A proline ends the target chain, and it marks the edge of the site we are looking at: a stretch of β-sheet rich in leucine, valine, isoleucine and methionine. The target is nickel-responsive regulator 1 from an unclassified Candidatus Nanohaloarchaea organism, possibly just one domain of it. Our binder is a nanobody, numbered sequentially rather than by an antibody scheme.

Here is the target: MSVVSVSLNDKLLEDIDDFMDEQGFSGRSEVMRTAVRALLRDRKEISGLEGTVDAVIIVTHEDEDSGEIDDIQHDYQETIRTQLHNHMDEHKCLEVFMLHGEAEKVKELYNKFQASSKVEQAKIIVP

And the starting nanobody: DVQLVESGGGLVQPGGSLRLSCAASESIFSDDVMAWYRQGPGEQRELVAVILDDGRTAYADSVKGRFTISRDNAKNMVYLLMSNLRPEDTAVYYCNRGLEEPWGQGTQVTVSS

Every structure and verdict here is computed, and no affinity is measured. At the outset, the nanobody's CDR2 lies across the sheet, while CDR3 reaches toward the target's Pro127. Each round mutates the working design, the best so far, and is compared with it.

## Round 1

We begin with Ala58Leu in CDR2, where the alanine rests against target Leu84 and Leu94. Carrying it, the binder is impaired in predicted binding, so we keep the starting design. No reliable pose emerges; perhaps there is too little room for leucine.

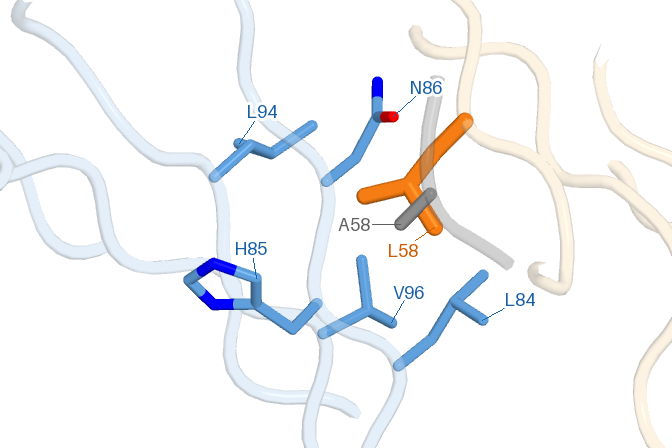
Ala58Leu near target Leu84 and Leu94, with the old side chain gray, the new one orange and target residues blue. These views use one predicted model apiece and draw its polar contacts as dashes; a bond that most other predictions lack is treated as absent in the text.

## Round 2

Ala58Leu now comes with Asp32Asn and Leu52Thr. Asp32 grazes target Ile125, and Leu52 sits against target Ile58 and Leu94. As a result of these mutations, predicted affinity decreases, and we drop them. The pose is uncertain, and Ala58Leu alone could account for the loss.

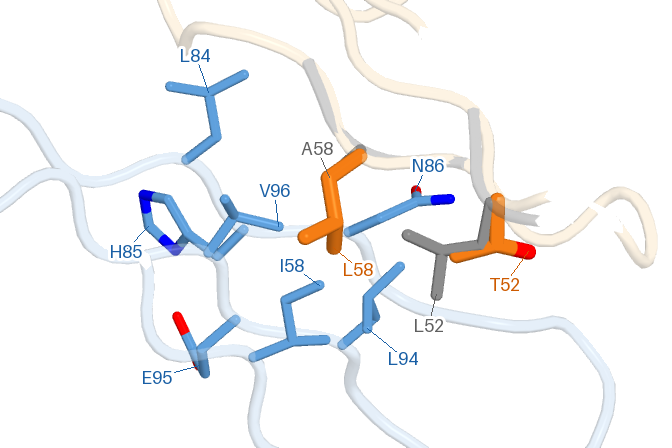
Ala58Leu and Leu52Thr, laid onto the earlier pose, near target Ile58, Leu84 and Leu94.

## Round 3

Next, Leu52Met changes only the residue touching target Ile58 and Leu94. Following it, the binder is expected to bind about as strongly as before, and leucine stays. Methionine keeps both contacts, though CDR3 loses target Met98 and Pro127. A flexible hydrophobic chain of similar size seems acceptable here.

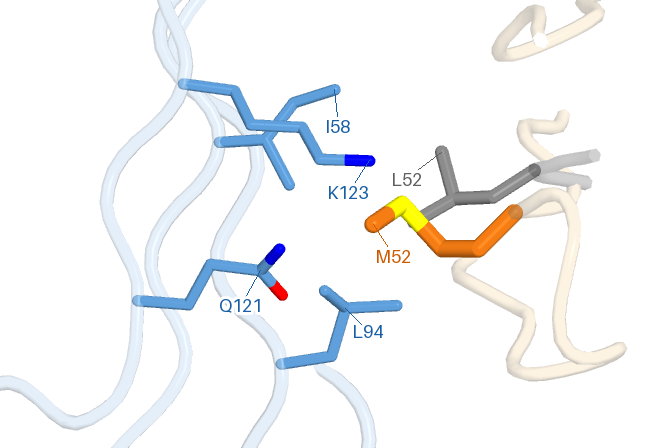
Leu52Met beside target Ile58 and Leu94.

## Round 4

Leu52Phe puts a ring against that same pair, while Asp53Ser replaces a residue that brushes target Lys123. Carrying both, the binder is modelled as weaker, and neither is kept. Without a dependable pose, we cannot separate crowding by the ring from the loss of a negative charge near lysine.

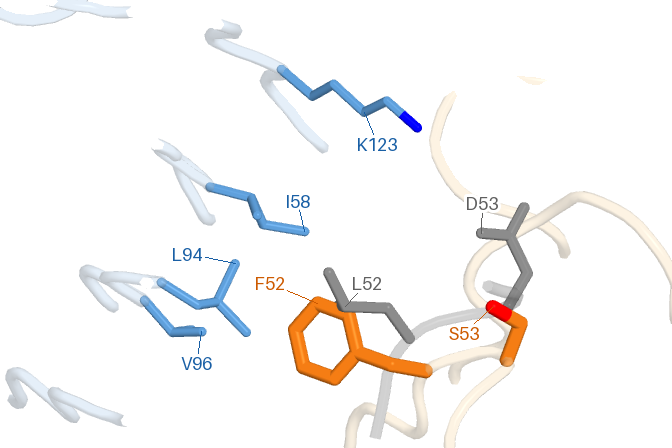
Leu52Phe and Asp53Ser near target Ile58, Leu94 and Lys123.

## Round 5

Now take Asp32Ser with Leu99Arg. Asp32 skims target Ile125, while Leu99, in CDR3, lies against target Asp54, Ala55, Val56 and Met98. As a result of the pair, computed affinity falls, and we set it aside. The model finds no convincing pose. Arginine may suit this largely nonpolar patch poorly, despite the aspartate.

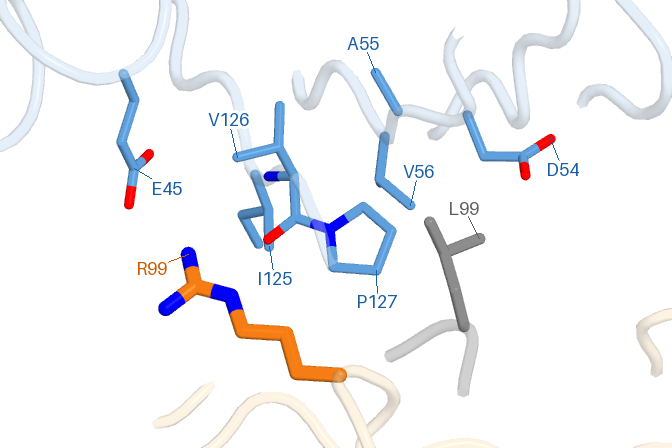
Leu99Arg, laid onto the earlier pose, near target Asp54, Ala55 and Val56.

## Round 6

Leu99Arg appears again, with Asp32Leu at the fringe and Glu100Lys, whose glutamate touches target Pro127. Following these mutations, the binder is predicted to bind more weakly, and we discard them. The pose is again unresolved. Arginine is a shared suspect, but neither round isolates it.

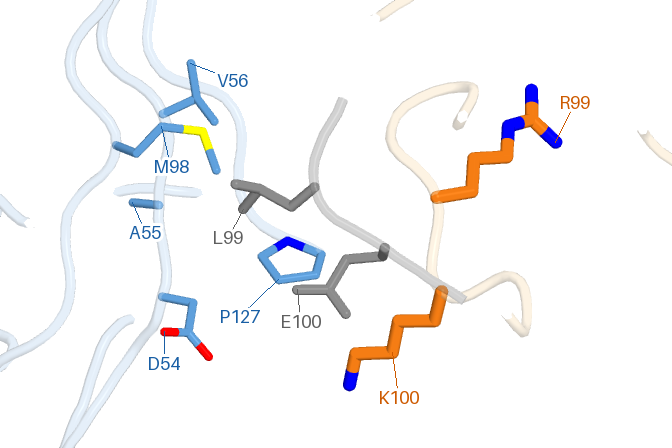
Leu99Arg and Glu100Lys, laid onto the earlier pose, near target Val56, Met98 and Pro127.

## Round 7

Here we have Tyr59Lys and Glu100Val. The tyrosine lightly touches target Leu84 and His85; the glutamate meets Pro127. Carrying these, the binder is essentially unchanged in predicted binding, so the working design stands. Val100 finds target Ile125, but Lys59 makes no lasting contact, and Tyr37 and Leu99 let go of target Met98 and Asp54, respectively. Gains and losses may cancel.

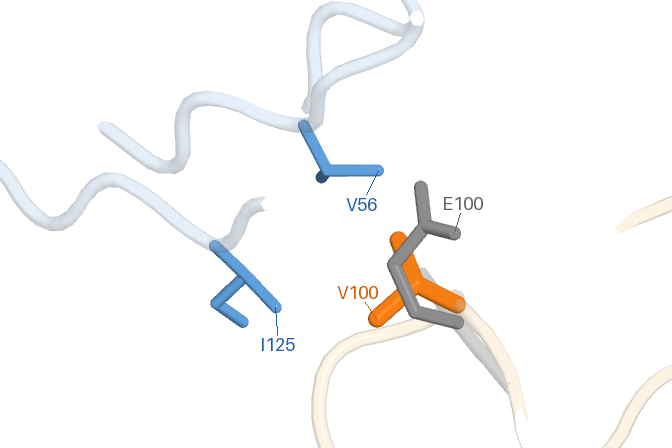
Glu100Val near target Val56 and Ile125, with the old binder laid onto the new pose.

## Round 8

Asp53Glu and Arg56His both fall in CDR2, where Asp53 just reaches target Lys123 and Arg56 leans on target Met88. As a result of the pair, predicted affinity increases, and this becomes the working design. Glu53 forms a salt bridge with Lys123, and His56 keeps Met88, although contacts with target Val96, Met98 and Pro127 fade elsewhere. Glutamate's extra reach is a plausible cause, but it is not tested alone.

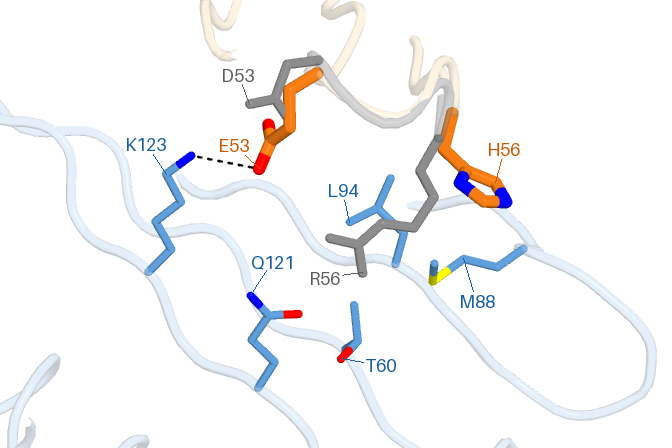
Asp53Glu and Arg56His near target Lys123 and Met88.

## Round 9

Next come Asp54Glu and His56Phe. The binder's Asp54 grazes target Met88, and His56 rests on it. Following them, the binder is expected to bind far more weakly, and both are dropped. No trustworthy pose remains to tell us why.

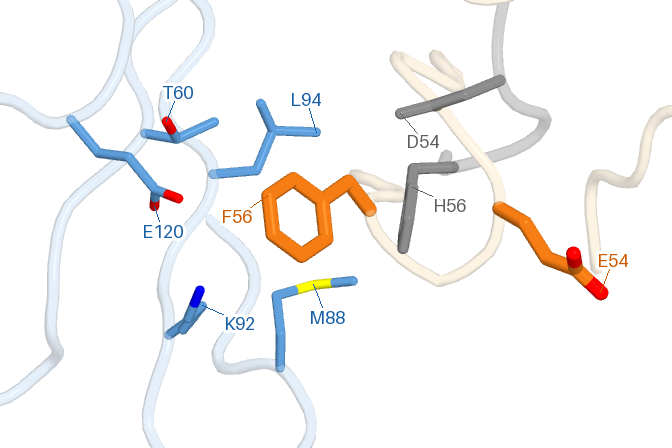
The binder's Asp54Glu and His56Phe near target Met88 and Leu94.

## Round 10

In CDR1, we try Asp32Ser and Val33Ile. Asp32 now has no stable contact, while Val33 lies against target Ile58 and Ile125. Carrying both, the binder is improved in predicted binding, and we adopt them. Ser32 stays clear of the target, and Ile33 only brushes Ile58, Lys123 and Ile125, so the contacts do not explain the gain.

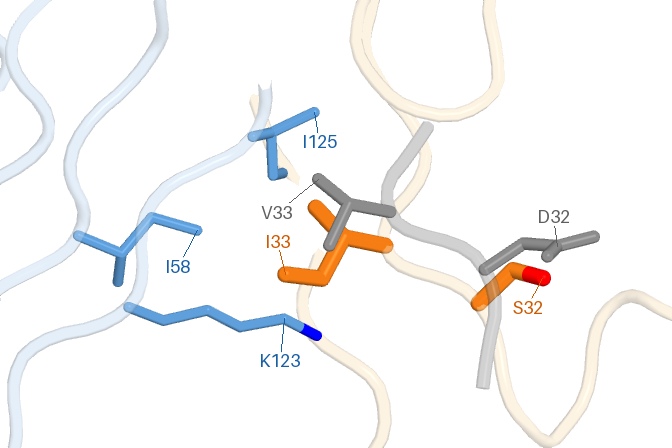
Asp32Ser and Val33Ile near target Ile58, Lys123 and Ile125.

## Round 11

Leu52Val, Ala58Leu and Leu99His arrive together. Leu52 currently touches target Leu94, Ala58 touches Leu84 and Leu94, and Leu99 touches Val56. As a result of the three, computed affinity drops sharply, and none is kept. The pose is unreliable. Three hydrophobic contacts are disturbed at once, so we cannot apportion blame.

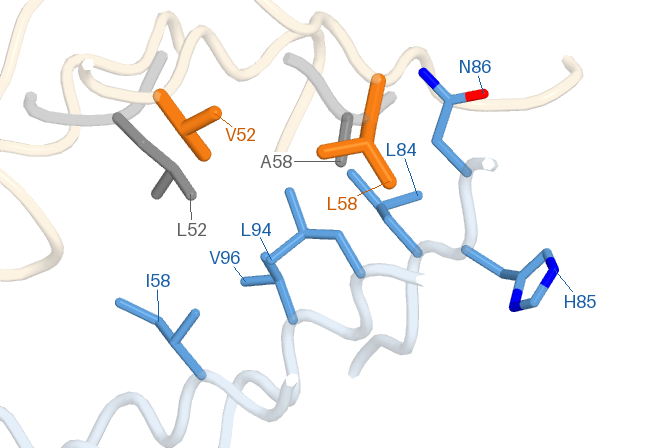
Leu52Val and Ala58Leu near target Ile58, Leu84 and Leu94.

## Round 12

Leu99Ile moves a branch point in the side chain touching target Val56. Following it, the binder is predicted to bind more strongly, and it joins the working design. Ile99 spreads across target Ala55, Val56, Ile125, Val126 and Pro127. Ile33 and Leu47 gain target Ile125 and Thr82, respectively, while Ala58 loses Leu94. With this version of CDR3, isoleucine apparently fits the patch better.

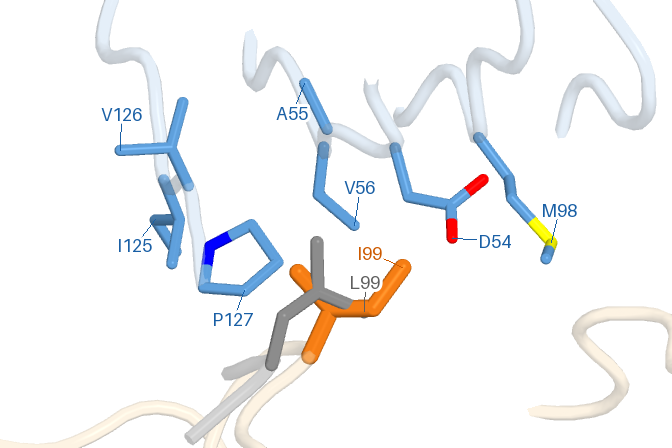
Leu99Ile among target Ala55, Val56, Ile125, Val126 and Pro127.

## Round 13

Ile99Leu restores leucine on that patch, accompanied by Asp31Thr at a position with no persistent contact. Carrying them, the binder is greatly impaired in modelled binding, so we stay with isoleucine. Thr31 remains uninvolved, and Leu99 reaches only target Val56 and Ile125. Ile33 and Tyr37 also lose contacts. Thinner packing probably outweighs a hydrogen bond gained between Thr57 and target Asn86.

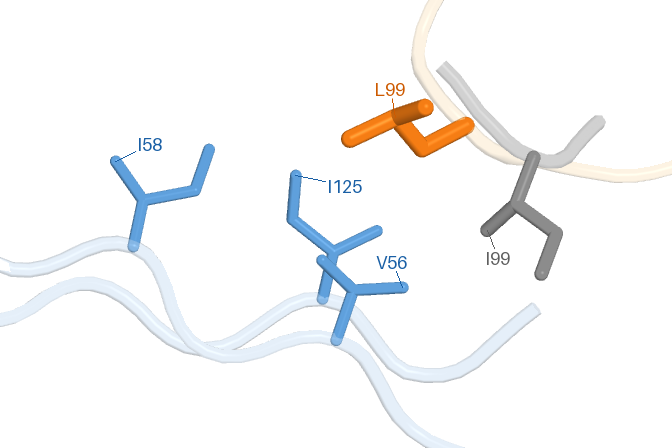
Ile99Leu near target Val56, Ile58 and Ile125, with the old binder laid onto the new pose.

## Round 14

Consider Thr57Ala with Gly98Ile. Thr57 hydrogen-bonds through its backbone to target Asn86, and Gly98 scarcely meets target Ile125. As a result of the pair, predicted affinity decreases, and we leave it behind. Ala57 keeps the backbone bond, Ile98 reaches target Val56, and CDR2 gains contacts with His85 and Leu94. However, Ile33 loses target Ile125, and framework Gln44 loses target Arg81. These mixed changes give no clear cause.

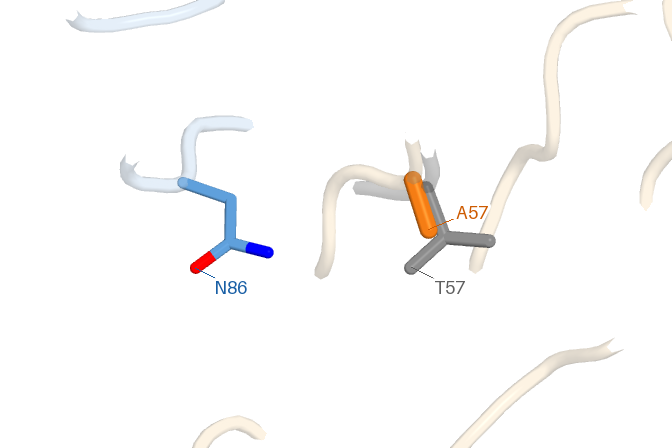
Thr57Ala beside target Asn86.

## Round 15

Now Asp31Thr and Ile99Leu come with Gly98Val. Asp31 has no regular partner, Gly98 grazes target Ile125, and Ile99 covers Ala55, Val56 and the chain's end. Following these mutations, the binder is expected to bind more strongly, and all three are carried forward.

Val98 rests on target Val56, and Leu99 covers everything isoleucine did, plus target Asp54 and Met98. CDR2 gains contacts with target His85, Asn86 and Leu94, though a few others lapse. Only Gly98Val separates this variant from round 13, so valine makes the difference in that setting. It may restrain the loop and seat leucine better.

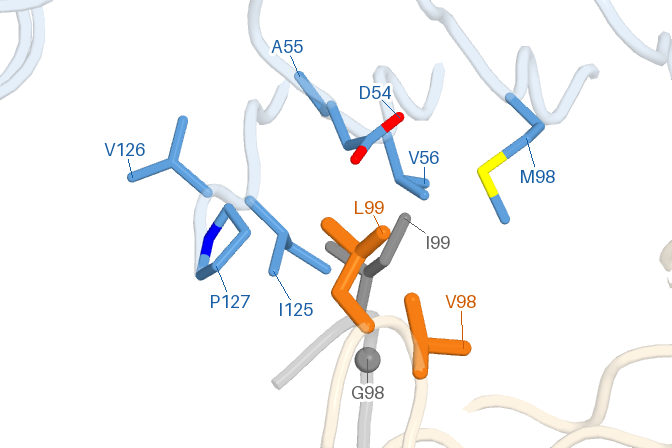
Gly98Val and Ile99Leu near target Asp54, Val56, Met98 and Ile125.

## Round 16

We turn to Leu52Gln and Tyr59His. Leu52 touches target Ile58 and Leu94; Tyr59 shares a backbone hydrogen bond with target His85 and lies against Asn86. Carrying both, the binder is much weaker in predicted binding, and we reject them. Gln52 retains only Ile58, His59 merely grazes Leu84 and His85, and Ala58 loses Leu94. A polar residue on the hydrophobic patch and the lost backbone bond may both contribute.

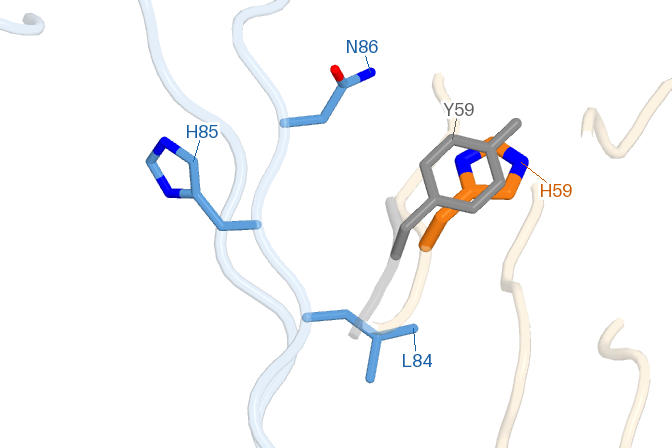
Tyr59His near target Leu84, His85 and Asn86.

## Round 17

Ala58Asn replaces the alanine nestled against target Leu84, His85 and Leu94. As a result, computed affinity falls steeply, and alanine stays. No credible pose is found. Since nonpolar leucine also fares poorly here, size is probably the common problem.

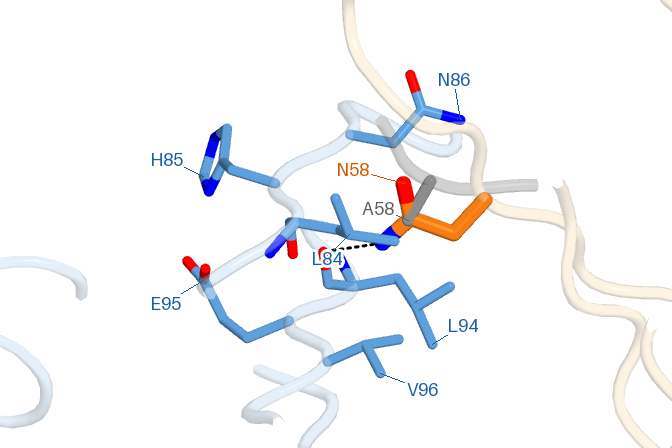
Ala58Asn near target Leu84, His85 and Leu94.

## The resulting design

The best design overall comes from round 15: DVQLVESGGGLVQPGGSLRLSCAASESIFSTSIMAWYRQGPGEQRELVAVILEDGHTAYADSVKGRFTISRDNAKNMVYLLMSNLRPEDTAVYYCNRVLEEPWGQGTQVTVSS

It differs from the start by Asp31Thr, Asp32Ser, Val33Ile, Asp53Glu, Arg56His and Gly98Val. Its predicted binding is far better, and its interface is modelled with confidence.

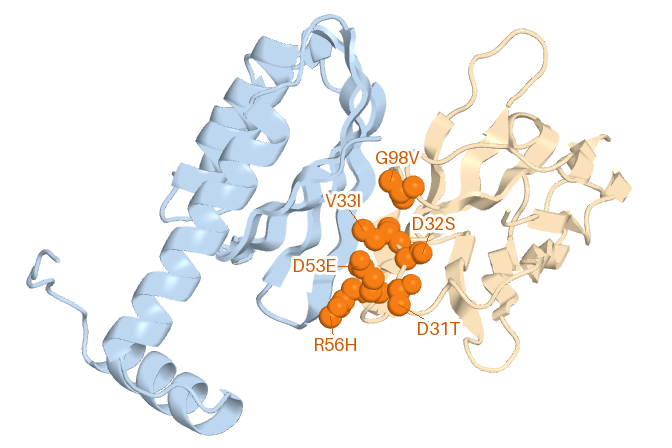
The final complex, target pale blue and binder pale orange, with side chains that differ from the start as orange spheres.

So what does this target want? The predictions favor hydrophobic cover for its sheet. Binder Tyr37, Leu47 and Val50 together cover target Leu84, Val96 and Met98. Position 52 suits leucine or methionine, against target Ile58 and Leu94, and position 58 suits a small alanine. In CDR3, the predictions favor valine at 98 with leucine at 99, covering target Val56 and the chain's end; beside glycine, isoleucine does better at 99.

Around that core, they favor Glu53 reaching target Lys123, His56 on target Met88, and Thr57 and Tyr59 hydrogen-bonding to target Asn86 and His85. Above all, they argue against enlarging position 58. More tentatively, since these mutations never come alone, they discourage arginine or histidine at 99, and polar, smaller or aromatic residues at 52.